Side-chain replacements in a minibinder against a DUF302 protein

The target was a DUF302 domain-containing protein from a Gammaproteobacteria bacterium.

Target sequence: MRCPLKPMLLWFVLIFVSQNSSASNLFMARTNLGFPEAMSMLQESIKKHNYTVSRVQRIDIGLTSLGYKTDKYRVVFYGRIDEYQKIIRAYPNMIAFLPLKISIFAENNDTIITALNPSNYKQYIKNSELKKLFDVYSHDLKNIFKDFRQTFEP

Starting binder sequence: MKENIEIDFAEFFKKVYEEQGGKINSKIAILIAEFQSDSLITVEVDEKQKKEIKKEFRKFIKNDLKNATSLSDQVIAELKLKLKLLKIIMKN

Co-folded model of the target and the binder:
């Protein structure tokens, strides 16, 4: 395969990375941008894909004020309110899982985003029009995470 | 079904955690705050669903939360727990 000594480690890393890309149930992305820049970039990516950020929950500030030590940690709620209202009207228990959200937090010197893949909701939605919305949400969120992953510190 | 109840995921998780002898620390406080950030925080369930949710919270505390070594590990474990809750909540 190519490289003699270090090749087994490099080869395992390539295989490992390949096999770890099975995030069909959730999305995760990392950038080396600092948290303020990463936060701005995430919100701009959400807007670029035609969603509105409806709320940012500042978990880190709330917990620090209670005396807990935490890394920077926020939850960004986003979506299209008209569509969410239609979903909840037809499926009231979806209120526990909407609006869609992205967790963003500092870890070491990086910023990480995580989210459930919205396609997980489809299997509980019988209405075909509403089910298709979750396909759109999933596609767009994948691209939002791709945008985040491609941004680097200069 | 005759008796649906409203549960608050954050309060219910906290009760289960404390029943297992847990003390609230930074790690658990983040989790509780995440549950509090979910939507309007209460869900209507029947007794069977409540028992299933309690069982999933116990397993999560015992197996996944104790084994999480980083914030990323904890958040991923929480997302997987939410998938299990979604299944319980939406199957009815």
């Amino acid at each position: 395969m190519r490289c003699p000594l270090k090749p087994m480690l490099l080869w395992f890393v390539l295989i490992f990375v390949s096999q770890n890309s099975s995030a069909s149930n959730l999305f995760m992305a990392r950038t080396n941008l600092g948290f303020p820049e990463a936060m701005s970039m995430l919100q701009e990516s959400i807007k670029k894909h035609n969603y509105t950020v409806s709320r940012v929950q500042r978990i880190d500030i709330g917990l620090t004020s209670l005396g807990y030590k935490t890394d920077k940690y926020r939850v960004v709620f986003y979506g299209r309110i008209d569509e969410y209202q239609k979903i909840i009207r037809a499926y009231p228990n979806m209120i526990a899982f909407l609006p869609l959200k992205i967790s963003i937090f500092a870890e070491n010197n990086d910023t990480i985003i995580t989210a459930l893949n919205p396609s997980n909701y489809k299997q509980y939605i019988k209405n075909s029009e509403l089910k298709k919305l979750f396909d759109v949400y999933s596609h767009d969120l994948k691209n939002i995470f791709k945008d985040f992953r491609q941004t680097f510190e200069p | 079904m005759k008796e649906n109840i409203e549960i608050d995921f954050a309060e219910f998780f906290k009760k289960v955690y404390e029943e297992q002898g847990g003390k609230i620390n930074s790690k658990i406080a983040i989790l509780i705050a995440e549950f509090q950030s979910d939507s309007l925080i209460t869900v209507e369930v029947d007794e069977k669903q409540k028992k299933e949710i309690k069982k999933e919270f116990r397993k999560f505390i015992k197996n996944d939360l104790k084994n999480a070594t980083s914030l990323s590990d904890q958040v991923i474990a929480e997302l997987k727990l939410k998938l299990k809750l979604l299944k319980i909540i939406m199957k009815n």

All structures were computer models, and the effects on binding were predicted from their interfaces rather than measured.

The first variant gave the binder threonine in place of Ser39 and isoleucine in place of Val75. Its complex was predicted to be about as tight as that of the starting design, which remained the running best. Either loop residue only grazed the target, and isoleucine, in helix 4, met the target's Tyr73, Phe105 and Thr114 as valine had.

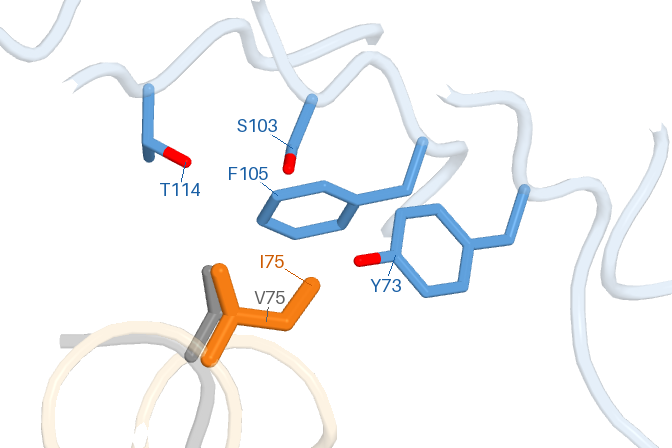
Isoleucine (orange) in place of Val75 (gray), with target residues Tyr73, Phe105 and Thr114 (blue). These views use one predicted model apiece and draw its polar contacts as dashes; the description keeps to bonds found in a majority of the models.

With leucine in place of Glu34 and proline in place of Glu44, the predicted outcome for binding was essentially no change. Leucine, in helix 2, still touched target Ile59 and Tyr73 but gave up hydrogen bonds to Tyr73 and Ser103 and a salt bridge to Lys101, suggesting that these polar links were dispensable. Loop position 44 still skimmed target Asn93.

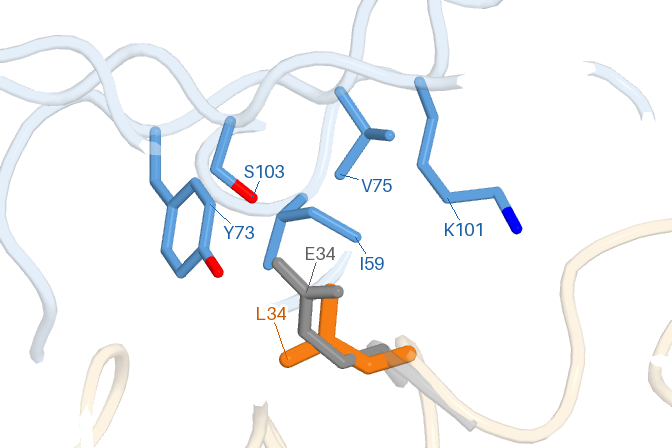
Leucine in place of Glu34, with target Ile59, Tyr73, Lys101 and Ser103.

Valine in place of Ala33 and threonine in place of Met90 seemed, in the model, to leave binding about as strong as in the running best. Valine kept alanine's contact with target Ile59. Threonine retained target Tyr124 but lost Tyr91, Asn93 and Met94, at no evident net cost.

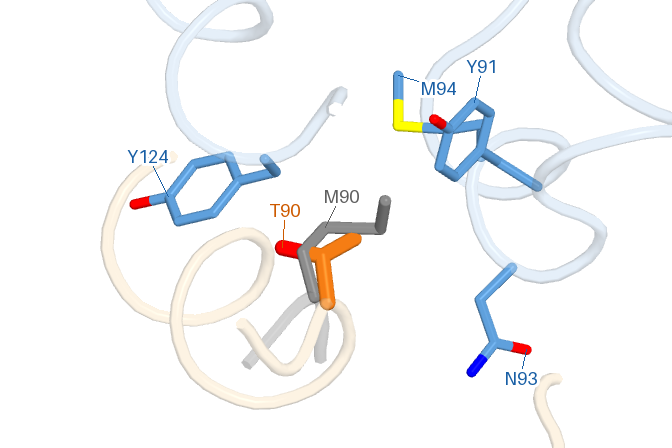
Threonine in place of Met90, with target Tyr91, Asn93, Met94 and Tyr124.

The prediction flagged valine in place of both Leu86 and Met90 as probably looser than the running best. In helix 4, position 86 lost target Asn120, while position 90 traded target Tyr91 and Asn93 for Phe97. Shortening both side chains together may have left this aromatic patch less well covered.

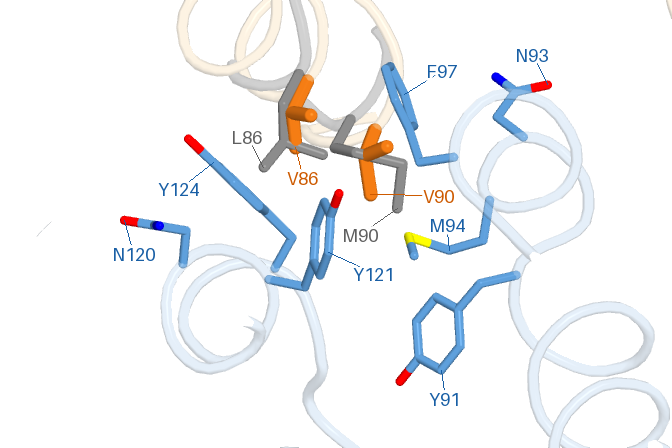
Valine in place of Leu86 and Met90, with target Tyr91, Phe97, Asn120 and Tyr124.

With glycine in place of Ala29 and isoleucine in place of Leu86, the complex was computed to hold about as tightly as the running best. Glycine lost target Tyr68 and only brushed Leu63. Isoleucine lost target Asn120 but kept Phe97, Tyr121 and Tyr124, so the rings were probably the more important partners.

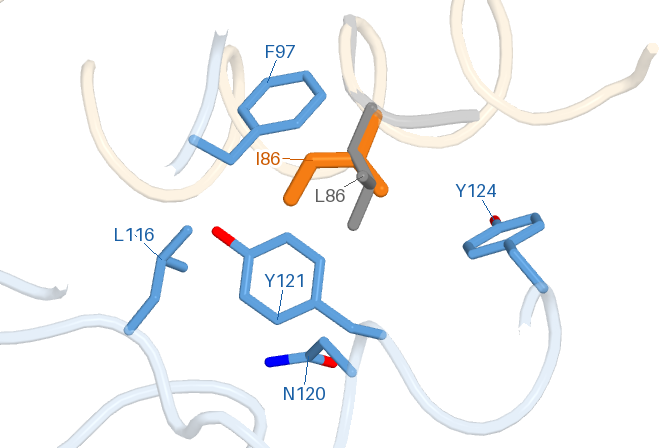
Isoleucine in place of Leu86, with target Phe97, Asn120, Tyr121 and Tyr124.

For phenylalanine in place of Leu83 and tyrosine in place of Met90, the predicted outcome was a loss of binding. Phenylalanine gave up target Leu116, and tyrosine exchanged target Tyr91, Asn93 and Met94 for Phe97. Rigid rings may have fitted less well than aliphatic chains, though neither replacement was tested alone.

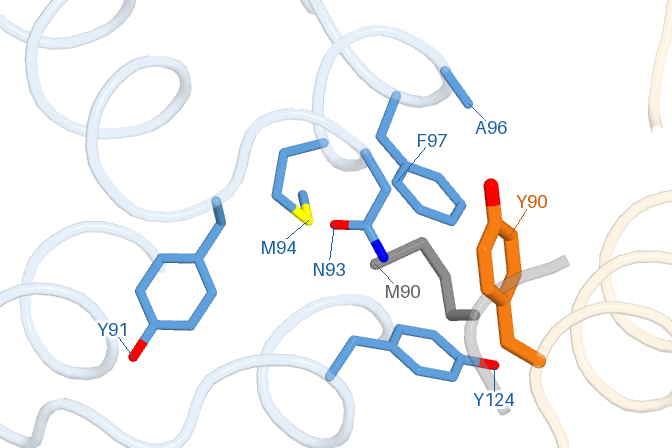
Tyrosine in place of Met90, with target Tyr91, Met94, Phe97 and Tyr124.

The variant with threonine in place of Ile24 and leucine in place of Lys87 appeared in the model to bind far less strongly than the running best. The new side chains engaged target Tyr68 and Tyr124, respectively, more fully, which did not explain the drop. Elsewhere, binder Ser72 lost a backbone hydrogen bond to target Glu107, and binder Ile76 and Leu83 parted from target Met28 and Leu116, hinting that helix 4 had shifted.

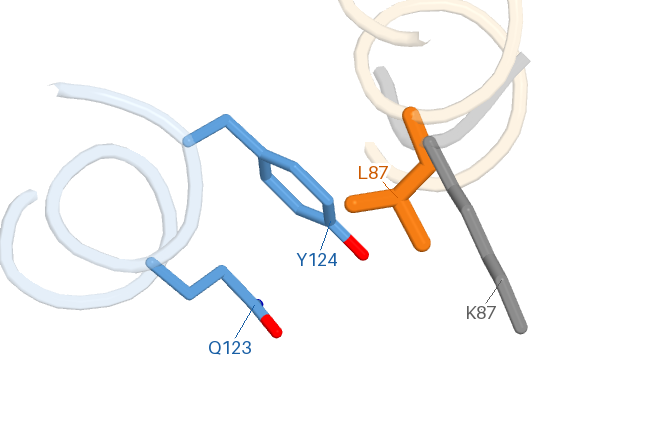
Leucine in place of Lys87, with target Gln123 and Tyr124.

Lysine in place of Ala29 and leucine in place of Ile76 gave predicted binding that was probably indistinguishable from the running best. Lysine lay against target Leu66 instead of Leu63 and Tyr68, while leucine preserved the hydrophobic contact with target Met28.

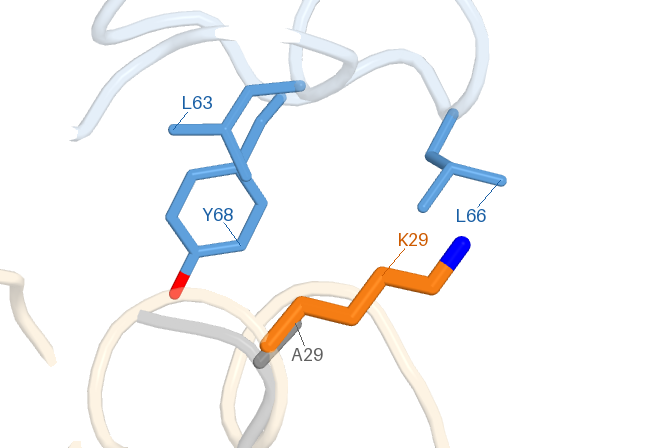
Lysine in place of Ala29, with target Leu63, Leu66 and Tyr68.

The complex with threonine in place of Ser39 and glutamate in place of Lys51 was predicted to be about as tight as the running best. Neither new residue touched the target consistently, and the charge reversal in helix 3 lay outside the interface.

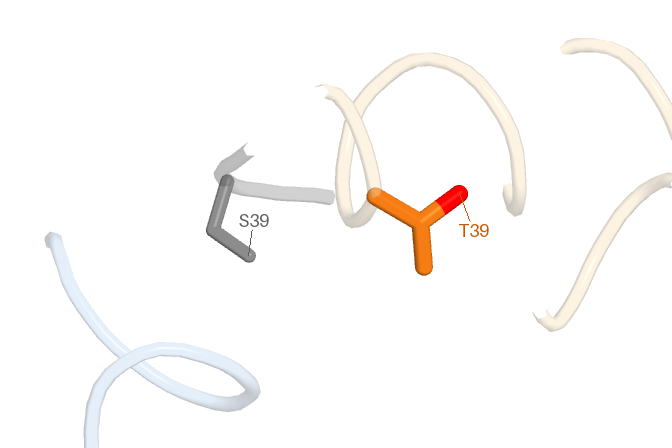
Threonine in place of Ser39, with the earlier binder superimposed on the new pose.

The computed outcome of leucine in place of Ile24 and threonine in place of Val43 was no appreciable change in binding. Leucine settled against target Tyr68, while the more polar threonine kept only a trace of valine's contact with target Ala96. The starting design remained the running best.

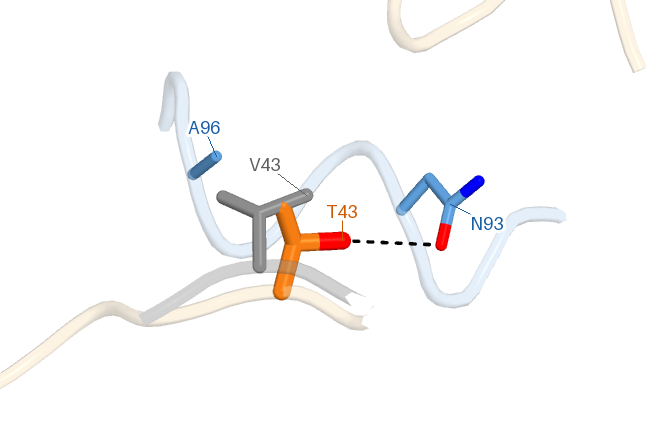
Threonine in place of Val43, with target Asn93 and Ala96.

With valine in place of Leu40 and isoleucine in place of Val75, the modelled binder seemed to hold the target more strongly than the running best. Both replacements were carried forward. The contacts did not explain the gain: position 40 still met target Ile95, and position 75 kept target Tyr73 and Phe105 while losing Thr114. The same isoleucine had brought no gain in the first variant, so the benefit may have come from Val40 or from the pairing.

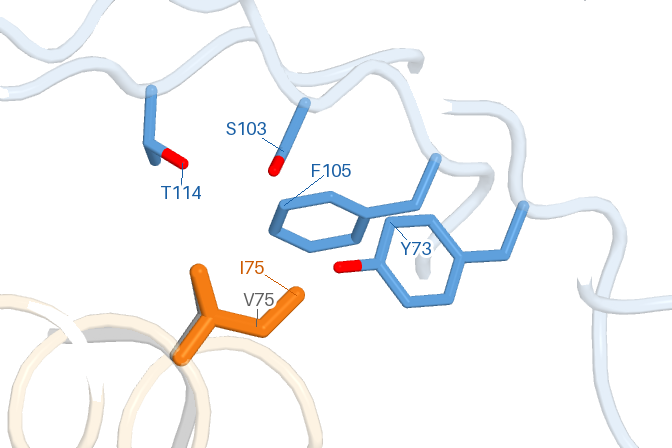
Isoleucine in place of Val75, with target Tyr73, Ser103, Phe105 and Thr114.

Phenylalanine in place of both Ala29 and Leu71 was flagged by the prediction as probably looser than the new running best. Both rings reached further, position 29 to target Ile59, Gly62 and Leu66, and position 71 to target Asp71 and Tyr73. However, binder Glu34 no longer rested against target Tyr73, and binder Asp38 lost its salt bridge to target Lys101. The added bulk may have disturbed the seating of helix 2.

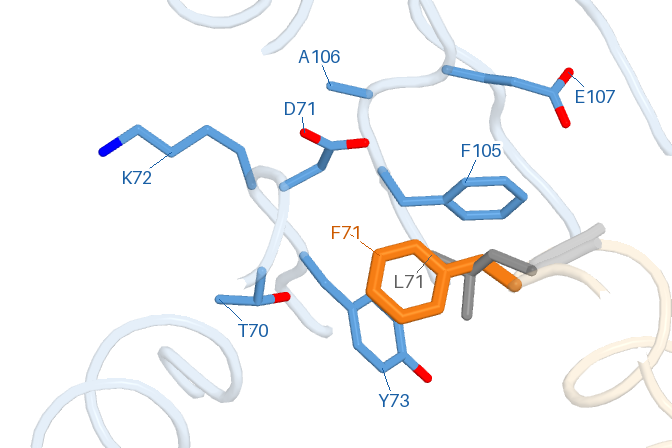
Phenylalanine in place of Leu71, with target Asp71, Tyr73 and Phe105.

With lysine in place of Ser26 and leucine in place of Ala33, the complex was predicted to be tighter than the running best, and both replacements were kept. Lysine stayed against target Tyr68 and restored a hydrogen bond to the backbone of Lys69 that serine had made in the starting design. Where alanine had met only target Ile59, leucine also reached Gly62 and Leu63 and made a backbone hydrogen bond to Gln57. Fuller coverage of this hydrophobic patch plausibly helped, although the two contributions could not be separated.

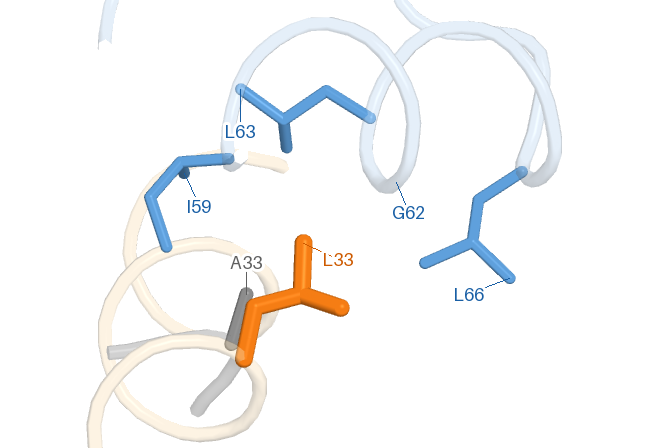
Leucine in place of Ala33, with target Ile59, Gly62, Leu63 and Leu66.

For proline in place of Leu33 and glutamine in place of Glu44, the computed outcome was weaker engagement. Glutamine preserved a backbone hydrogen bond to target Asn93, but proline lost the one to target Gln57 and exchanged target Gly62 and Leu63 for contacts including Phe77. Binder Lys26 also left target Tyr68 and Lys69. Proline lacks an amide hydrogen and may have distorted helix 2.

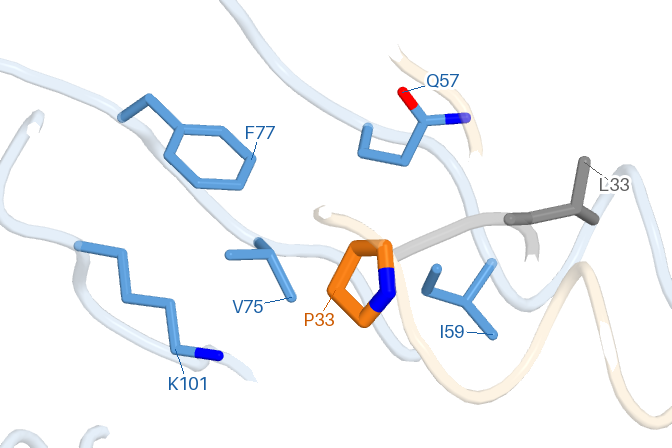
Proline in place of Leu33, with target Gln57, Ile59 and Phe77 and the earlier binder superimposed on the new pose.

The variant with leucine in place of Gln74 and asparagine in place of Lys80 seemed, by prediction, to bind about as strongly as the running best and was not kept. Neither original residue had a lasting target contact, and asparagine merely brushed target Leu26.

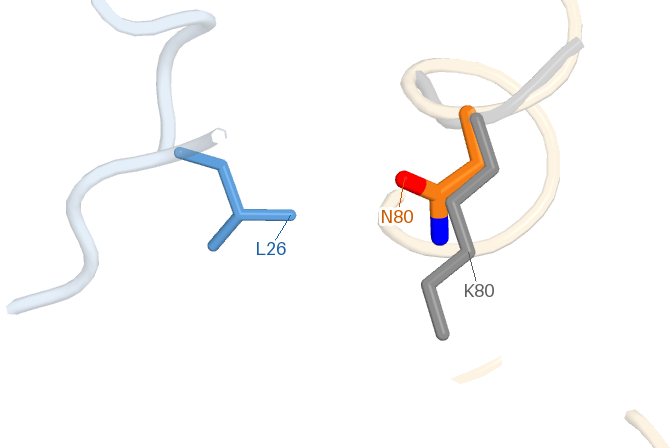
Asparagine in place of Lys80, with target Leu26.

Leucine in place of Phe9 and serine in place of Ile41 left computed binding probably indistinguishable from the running best, which stayed unchanged. Position 9 lost a glancing contact with target Ala96, and serine gave up isoleucine's contacts with target Ile95 and Ala96, suggesting that these contributed little.

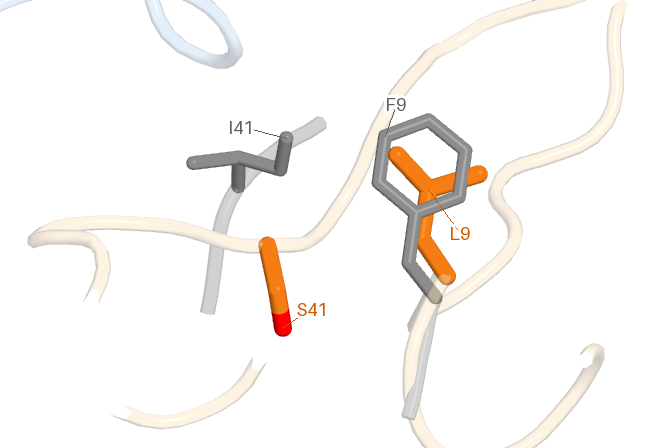
Leucine in place of Phe9 and serine in place of Ile41, with the earlier binder superimposed on the new pose.

The best design overall carried Lys26, Leu33, Val40 and Ile75. It was predicted to bind better than the starting design, and its interface was modelled with confidence.

Final binder sequence: MKENIEIDFAEFFKKVYEEQGGKINKKIAILILEFQSDSVITVEVDEKQKKEIKKEFRKFIKNDLKNATSLSDQIIAELKLKLKLLKIIMKN

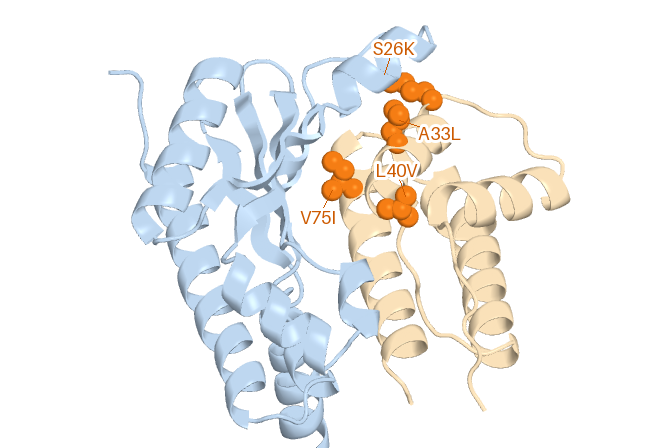
The final complex, with the target pale blue, the binder pale orange and the replaced side chains as orange spheres.

The predictions favored a binder that presented mostly aliphatic side chains from helices 2 and 4. In helix 2, Ile30 and Leu33 covered the target's Ile59 and Leu63 patch, while Lys26 hydrogen-bonded to the target backbone. In helix 4, Leu71 and Ile75 met target Tyr73 and Phe105, Ser72 hydrogen-bonded to target Glu107, and Leu79 and Leu83 met target Leu116. Binder Leu86, Ile89 and Met90 covered the aromatic patch around target Phe97 and Tyr124. At loop position 40, the smaller valine was favored in company with Ile75.

The predictions disfavored variants with proline at binder position 33, aromatic rings at 29 and 71 or at 83 and 90, valine at both 86 and 90, and especially threonine at 24 with leucine at 87, although each of these cautions came from paired replacements. Added bulk was favored only where both helices appeared to stay seated on the target.